Client: The target is a VOC domain-containing protein from Alphaproteobacteria, with this sequence: MPLSDGCNHVTMLTKDLDRFVEFYTRIFDAELRFGELEGDLRHVMIDVGGGFCLHPFELPTQDAHAEGLPDIFQRGHIDHFALDFVDAEDFETARRRLFEAGATTGQVRDFGVIKVLSFTDPDHMECEIALWKEGKPLTMAQSTVEPYNAG

The starting minibinder is: MFNAELANKIIELIEERYFESIKAAGKEYTEAKELVLDRIKHFVVAFVNYELADGATLEEIKKDLRKIGKKNELKFMDEDFLDELMEIVENL

This is the structural model for those sequences.
Amino acid sequence: MPLSDGCNHVTMLTKDLDRFVEFYTRIFDAELRFGELEGDLRHVMIDVGGGFCLHPFELPTQDAHAEGLPDIFQRGHIDHFALDFVDAEDFETARRRLFEAGATTGQVRDFGVIKVLSFTDPDHMECEIALWKEGKPLTMAQSTVEPYNAG
Amino acid sequence: MFNAELANKIIELIEERYFESIKAAGKEYTEAKELVLDRIKHFVVAFVNYELADGATLEEIKKDLRKIGKKNELKFMDEDFLDELMEIVENL
Repeated sequence: MPLSDGCNHVTMLTKDLDRFVEFYTRIFDAELRFGELEGDLRHVMIDVGGGFCLHPFELPTQDAHAEGLPDIFQRGHIDHFALDFVDAEDFETARRRLFEAGATTGQVRDFGVIKVLSFTDPDHMECEIALWKEGKPLTMAQSTVEPYNAG
Repeated sequence: MFNAELANKIIELIEERYFESIKAAGKEYTEAKELVLDRIKHFVVAFVNYELADGATLEEIKKDLRKIGKKNELKFMDEDFLDELMEIVENL
């Protein structure tokens, strides 16, 4: 049994804190725990499930990349993070909301014991939603892809 | 404004040009290349969507994607690709 009880938070920069909060609230029903919304350094702790928080600091003039543009693959020390799901219906709700928000292709890749869907948030952070499932671990070559079918 | 038709047309263009570039280089399609393709598809779809929502012009989006493509060494993201992409966005 692991000694820690999970991940408490991850901290990131955002160009627009209100936009950040609106996105995660709309897609994931995220809940504001606390924050400083006035003054020179705006930041919040927003609960995205299981007590795990995203901790954005607002920095409207700062870019995460040298020329103010995101890289597809050269993202620094963290390439992406994933939000965990235990309920398949909740996973599909998030998939639909992310697709409707234009944040993802809606494609789900199934690795046997886990299925994942990649998305990008409004600050161009690479993210995933993931659902553990019964199955055997699969390699990338063995994995299957389910495209999104919106109708 | 985002919609499924726009997303699908962008995805199809990316797939076509990425596969053409691999073929032209005489290279084999590998698991690593499939990961690259998966990442590029949702990145470009989301980038276009968010920049349009923020009021960016097509010229601004094109300029940014040119820089992103160069920085990530994505040779298929040349001027022909970018022109076709902007035509898709403009016509939807």

Consultant: All structures and binding effects here are model predictions, and experiments might show something different.

Client: What happens in the first round, with leucine in place of the binder's His42 and threonine in place of Phe43?

Consultant: Computed binding goes up sharply, and this becomes the running best. Both positions are on the binder's second helix. Leu42 gives up histidine's hydrogen bond to target Glu126 but still lies against it, Ser118 and Phe119. The smaller Thr43 keeps touching target Pro70 and Ile72, while binder Val45 and Phe47 gain contacts with target Thr105 and Leu69. The helix may sit better with less bulk, though neither mutation is isolated.

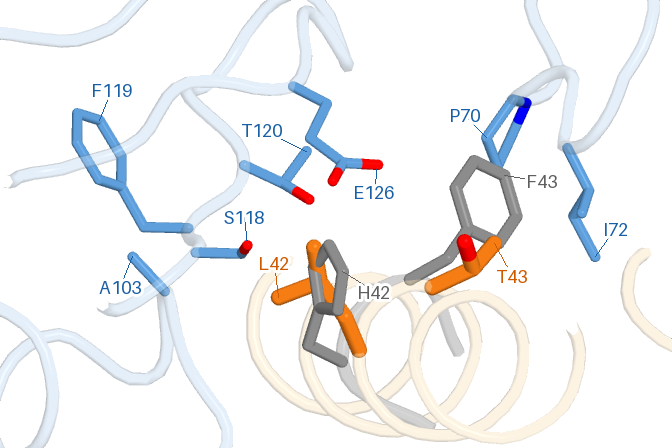
Leucine in place of His42 and threonine in place of Phe43 near target Pro70, Ile72, Ser118 and Glu126, with old side chains gray, new ones orange and target residues blue. Throughout, dashed lines are the polar contacts of just the one model drawn; the text follows the consensus of the predictions, so the two can differ.

Client: And leucine in place of Phe2, with isoleucine in place of Leu42?

Consultant: The pair is predicted to be harmless, with no gain, so the running best stands. Either residue at position 2 only grazes target Phe99. Ile42 keeps target Ser118 and Phe119 and trades Glu126 for Thr105, suggesting that this spot accepts either aliphatic shape.

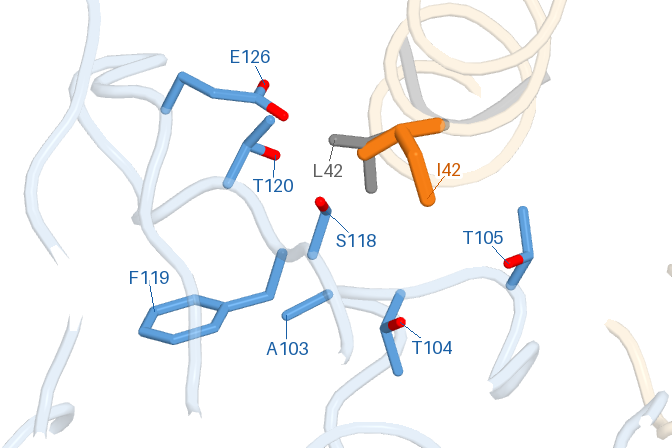
Isoleucine in place of Leu42, near target Thr105, Ser118, Phe119 and Glu126.

Client: What about tyrosine in place of Phe2 and phenylalanine in place of Asn72?

Consultant: Computed binding goes down steeply. Tyr2 adds a hydrogen bond to the backbone of target Thr104. On the third helix, however, Phe72 loses asparagine's bond to the backbone of target Ile72 and its contact with Phe73. A phenyl ring cannot replace that polar link, which may explain the loss.

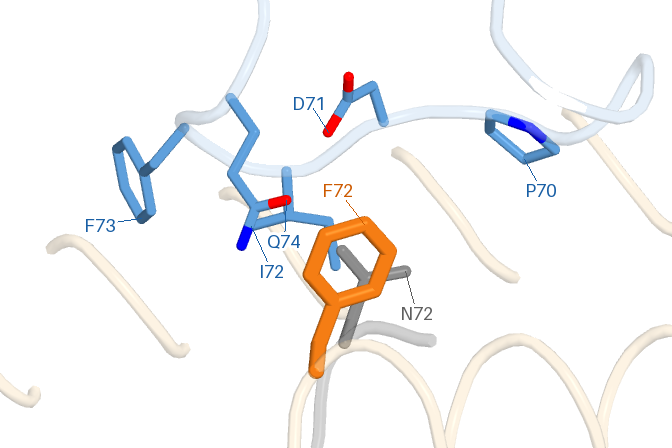
Phenylalanine in place of Asn72, beside target Asp71, Ile72, Phe73 and Gln74.

Client: How does the binder fare with glutamine in place of Lys41 and tyrosine in place of Lys71?

Consultant: That is predicted to be harmful. Gln41 lacks lysine's hydrogen bond to target Gln107. Tyr71 bonds to target His65 and Gln74, but gives up a salt bridge with Asp71 and bonds to the backbone of Ala66 and Leu69. The new links apparently fail to make up for the old.

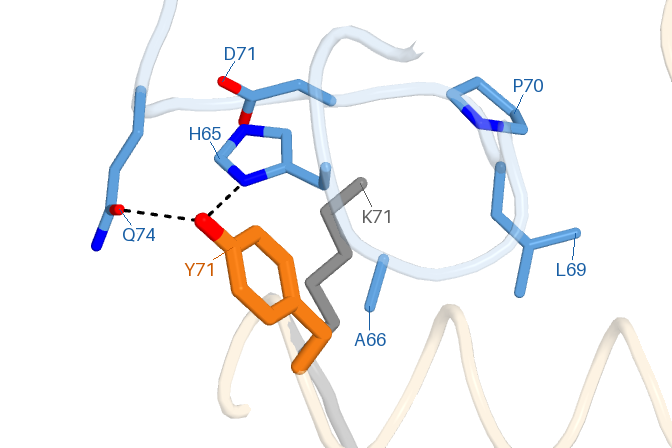
Tyrosine in place of Lys71, among target His65, Ala66, Leu69, Asp71 and Gln74.

Client: Next, lysine in place of Arg39 and serine in place of Asp64?

Consultant: Computed binding holds level, and neither is kept. Lys39 loses arginine's bond to the backbone of target Ile72, but retains the salt bridge with Asp79 and adds another with Glu126. Either positive side chain suits those acids, despite target Arg75 nearby. Ser64 largely lets go of target Leu69, at no evident cost.

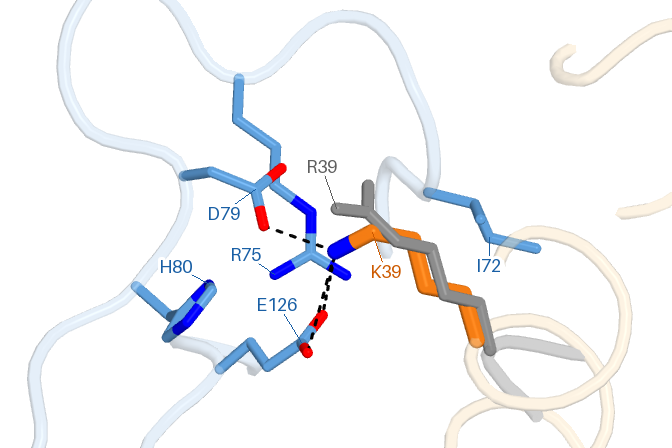
Lysine in place of Arg39, near target Ile72, Arg75, Asp79 and Glu126.

Client: Suppose lysine in place of Arg39 comes with valine in place of Ala7 and threonine in place of Ala46.

Consultant: This is predicted to be helpful, and all three enter the running best. On the first helix, Val7 reaches target Phe99 and Thr105, where alanine made no lasting contact. Thr46 keeps target Ala103, adds Thr104 and hydrogen-bonds to Thr120. Lys39 again pairs with the two acids. Since it brought no gain in the previous combination, the likelier source is the slightly larger side chains filling gaps at 7 and 46.

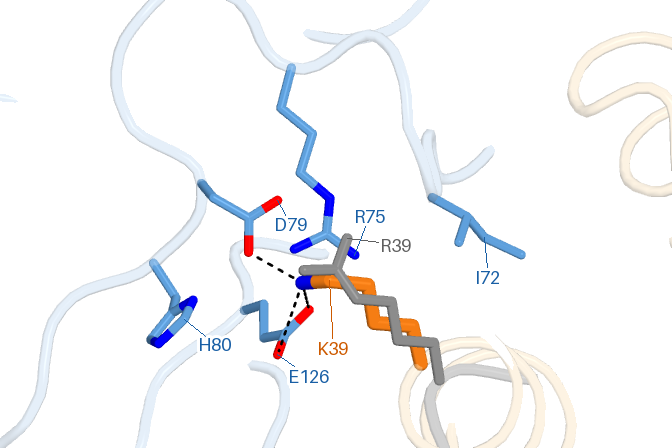
Lysine in place of Arg39, with target Ile72, Arg75, Asp79, His80 and Glu126.

Client: What of isoleucine in place of Val7, phenylalanine in place of Leu42 and phenylalanine in place of Asp64?

Consultant: Together they are predicted to be very harmful. Ile7 loses target Thr105, Phe42 loses target Phe119 and Thr120, and Phe64 simply touches target Leu69 as aspartate did. Larger side chains make fewer contacts at 7 and 42, which suggests limited room.

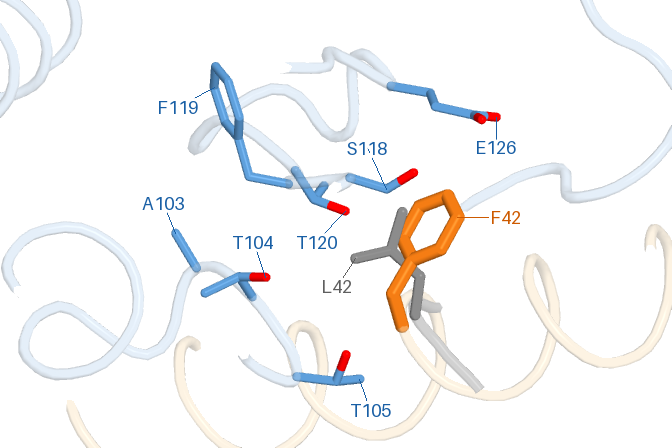
Phenylalanine in place of Leu42, by target Ser118, Phe119, Thr120 and Glu126.

Client: And tyrosine in place of Ile11, with phenylalanine in place of Tyr50?

Consultant: Down goes computed binding, by a lot. Tyr11 hydrogen-bonds to target Gln107 but leaves Thr105. Phe50 still rests against target Ala103, Thr120, Asp121 and Pro122, but has no hydroxyl to bond to the Thr120 backbone. Either that missing bond or the extra bulk at 11 could be responsible.

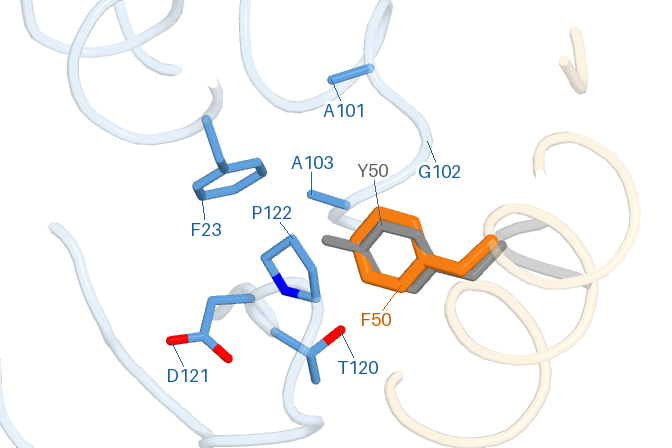
Phenylalanine in place of Tyr50, near target Ala103, Thr120, Asp121 and Pro122.

Client: What comes of glutamine in place of Asn3, alanine in place of Asp38 and alanine in place of Val45?

Consultant: There is a large drop in computed binding. Position 3 stays at the fringe of the interface. Ala38 cannot form aspartate's salt bridge with target Arg109, and Ala45 no longer reaches target Thr105. Losing a charge pair and a nonpolar contact together plausibly accounts for it.

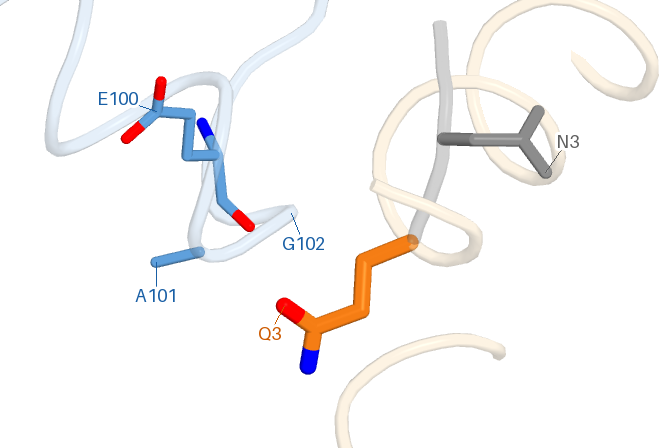
Glutamine in place of Asn3 near target Glu100, Ala101 and Gly102, with the old binder laid onto the new pose.

Client: How about phenylalanine in place of Thr43 and asparagine in place of Tyr50?

Consultant: The combination is predicted to be harmful. Phe43 touches target Pro70 and Ile72, as threonine does. Asn50 loses tyrosine's broad contact and its bond to the backbone of target Thr120, probably because it is too short. Binder Phe47 also comes away from target Leu69 and His124.

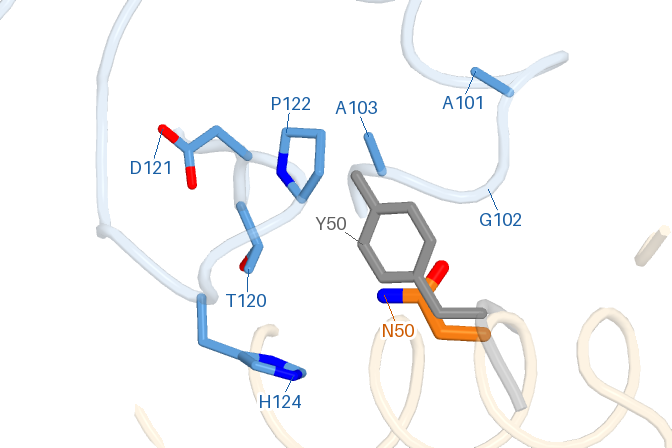
Asparagine in place of Tyr50, with target Gly102, Thr120, Pro122 and His124.

Client: Then valine in place of Asn3 and serine in place of Val45?

Consultant: Computed binding goes down a long way. Val3, like asparagine, only brushes target Phe99. Ser45 scarcely reaches target Thr105, and binder Ile11 and Thr46 lose some contact too. As with alanine, shrinking position 45 looks costly, although position 3 changes in both rounds.

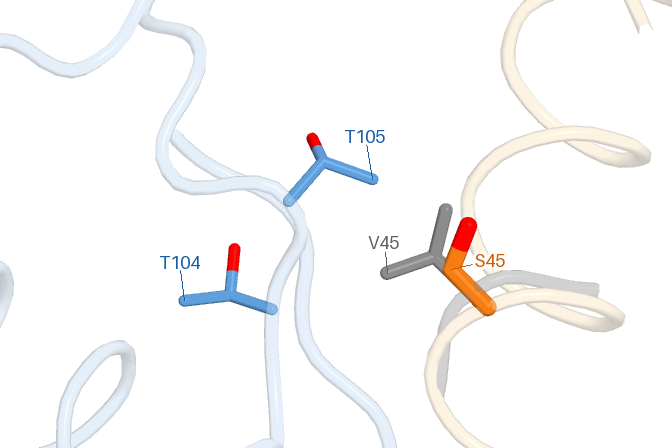
Serine in place of Val45, beside target Thr104 and Thr105.

Client: What happens with aspartate in place of Val7 and leucine in place of Lys39?

Consultant: These are predicted to be severely harmful, and the complex is too uncertain for its new contacts to be read. Judging from the running best, aspartate would put a charge against target Phe99, and leucine would leave target Asp79 and Glu126 without their positive partner.

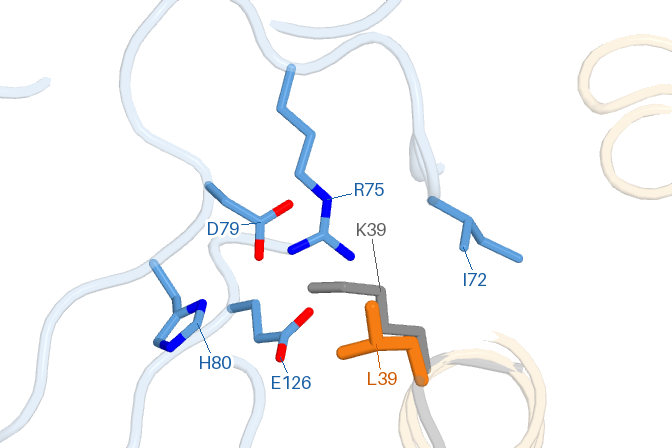
Leucine in place of Lys39 near target Arg75, Asp79 and Glu126, with the variant laid onto the earlier design's pose.

Client: And tryptophan in place of Val7, threonine in place of Leu42 and glutamine in place of Val45?

Consultant: Computed binding goes down heavily. Trp7 touches target Phe99 but misses Thr105, as isoleucine did. The shorter, more polar Thr42 loses target Thr120 and Glu126, while Gln45 still meets target Thr105. A poorer fit at 7 or 42 is plausible, but the effects cannot be separated.

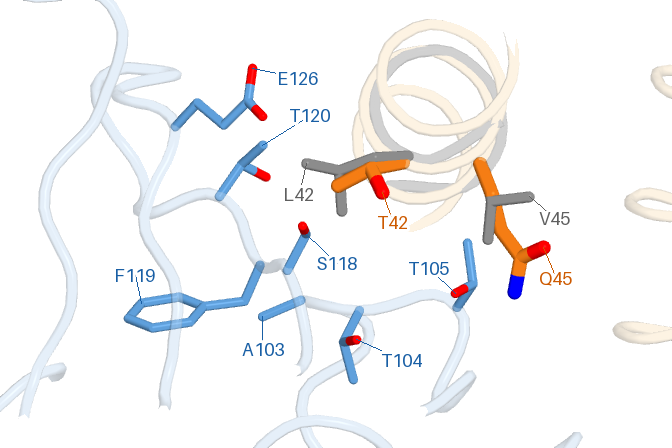
Threonine in place of Leu42 and glutamine in place of Val45, near target Thr105, Ser118, Phe119 and Thr120.

Client: What about methionine in place of Glu34 and aspartate in place of Asn72?

Consultant: This pair is predicted to be harmful. Met34 keeps target Met140 and adds Ala141, but forfeits the salt bridge with Arg109. Asp72 loses asparagine's bonds to the backbone of target Pro70 and Ile72 and makes no stable contact. Asparagine's amide can donate hydrogen bonds to backbone oxygens, whereas aspartate, like phenylalanine, cannot.

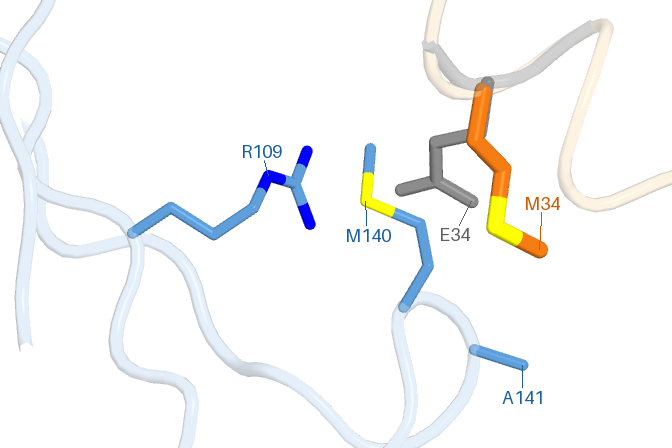
Methionine in place of Glu34, by target Arg109, Met140 and Ala141.

Client: Now alanine in place of Glu31, glycine in place of Thr46 and arginine in place of Tyr50?

Consultant: Computed binding goes down. Ala31 loses the hydrogen bond to the backbone of target Ala141. Gly46 gives up threonine's snug contacts and its bond to target Thr120, and glycine also tends to loosen a helix. Arg50 bonds to target Thr120 and Asp121 but leaves Pro122, and is evidently no rescue.

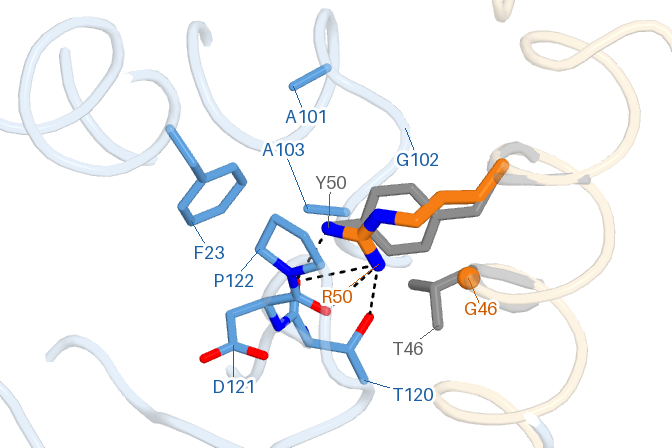
Arginine in place of Tyr50 and glycine in place of Thr46, near target Ala103, Thr120, Asp121 and Pro122.

Client: What of leucine in place of Phe2 and leucine in place of Ala4?

Consultant: Computed binding goes up, and both join the running best. Leu4 keeps alanine's contact with target Tyr148 and extends to Phe99, while Leu2 has less contact with that ring than phenylalanine had. The gain probably comes from Leu4 spanning two aromatic side chains, though it is never tested alone.

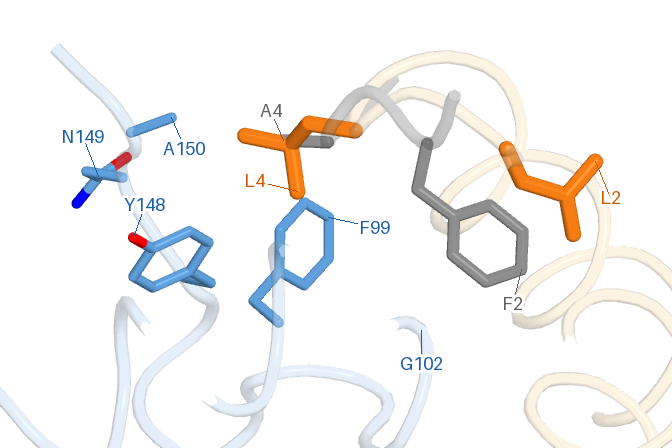
Leucine in place of both Ala4 and Phe2, near target Phe99 and Tyr148.

Client: And aspartate in place of Glu31, with glutamine in place of Lys67?

Consultant: They are predicted to be harmless but no better, so the running best stays. Asp31 preserves the contact with target Met140 and the bond to the Ala141 backbone. Gln67 lies against target Leu69 as lysine did. Binder Lys71 loses its salt bridge and Val7 its contact with target Thr105, so neither seems essential.

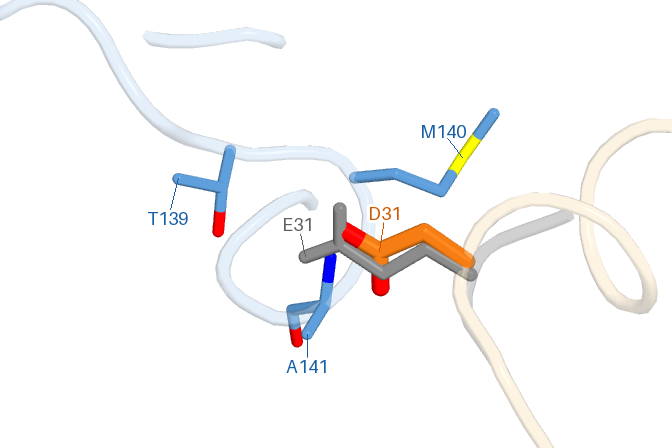
Aspartate in place of Glu31, beside target Thr139, Met140 and Ala141.

Client: How about leucine in place of Glu31 and phenylalanine in place of Lys71?

Consultant: The change is predicted to be very harmful. Leu31 touches target Ala141 but loses the backbone bond and Met140. Phe71 rests on target Glu67 and Leu69 without lysine's backbone bonds or salt bridge. Nonpolar contact seems a poor substitute for hydrogen bonds at one or both positions.

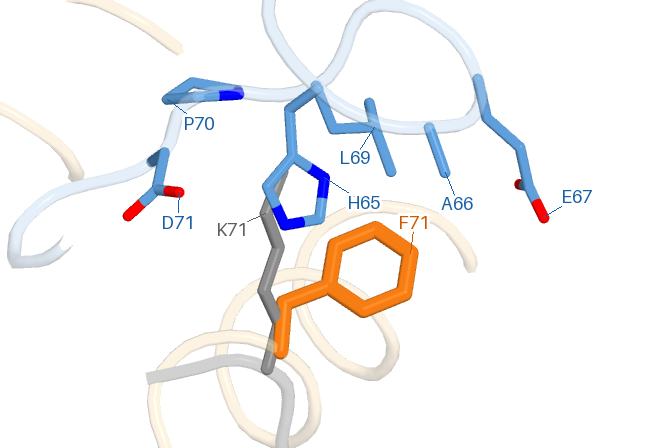
Phenylalanine in place of Lys71, among target Ala66, Glu67, Leu69 and Asp71.

Client: Which design is best overall?

Consultant: The one carrying Leu2, Leu4, Val7, Lys39, Leu42, Thr43 and Thr46. It is predicted to bind far better than the start, with a confidently modelled interface. Its sequence is: MLNLELVNKIIELIEERYFESIKAAGKEYTEAKELVLDKIKLTVVTFVNYELADGATLEEIKKDLRKIGKKNELKFMDEDFLDELMEIVENL

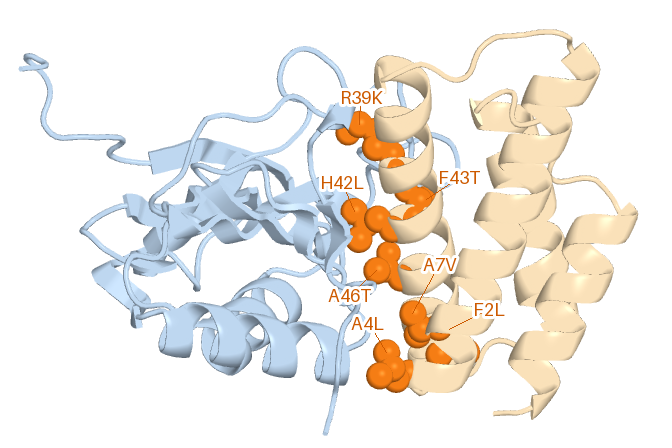
The whole final complex, with the target pale blue, the binder pale orange and side chains that differ from the start as orange spheres.

Client: So what does this target want from a binder?

Consultant: Every round combines mutations, so preferences at single positions are inferences. The second helix carries most of the interface, and there the predictions favor modest, closely fitting side chains: leucine or isoleucine at 42 against target Ser118 and Phe119, valine at 45 against Thr105, and threonine at 43 and 46. Tyrosine at 50 offers both a ring and a bond to the backbone of target Thr120. On the first helix, they favor leucine at 4 and valine at 7 against target Phe99, with isoleucine at 11.

Around that core, they favor acids at 34 and 38 facing target Arg109, and a positive residue at 39 facing target Asp79 and Glu126. Hydrogen bonds to the target's backbone also appear valuable, from an acid at 31, lysine at 71 and asparagine at 72. The predictions argue against aromatic rings at 7, 11, 42, 71 and 72, a charge at 7, shrinking 45 or 46, and trading those polar links for nonpolar contact.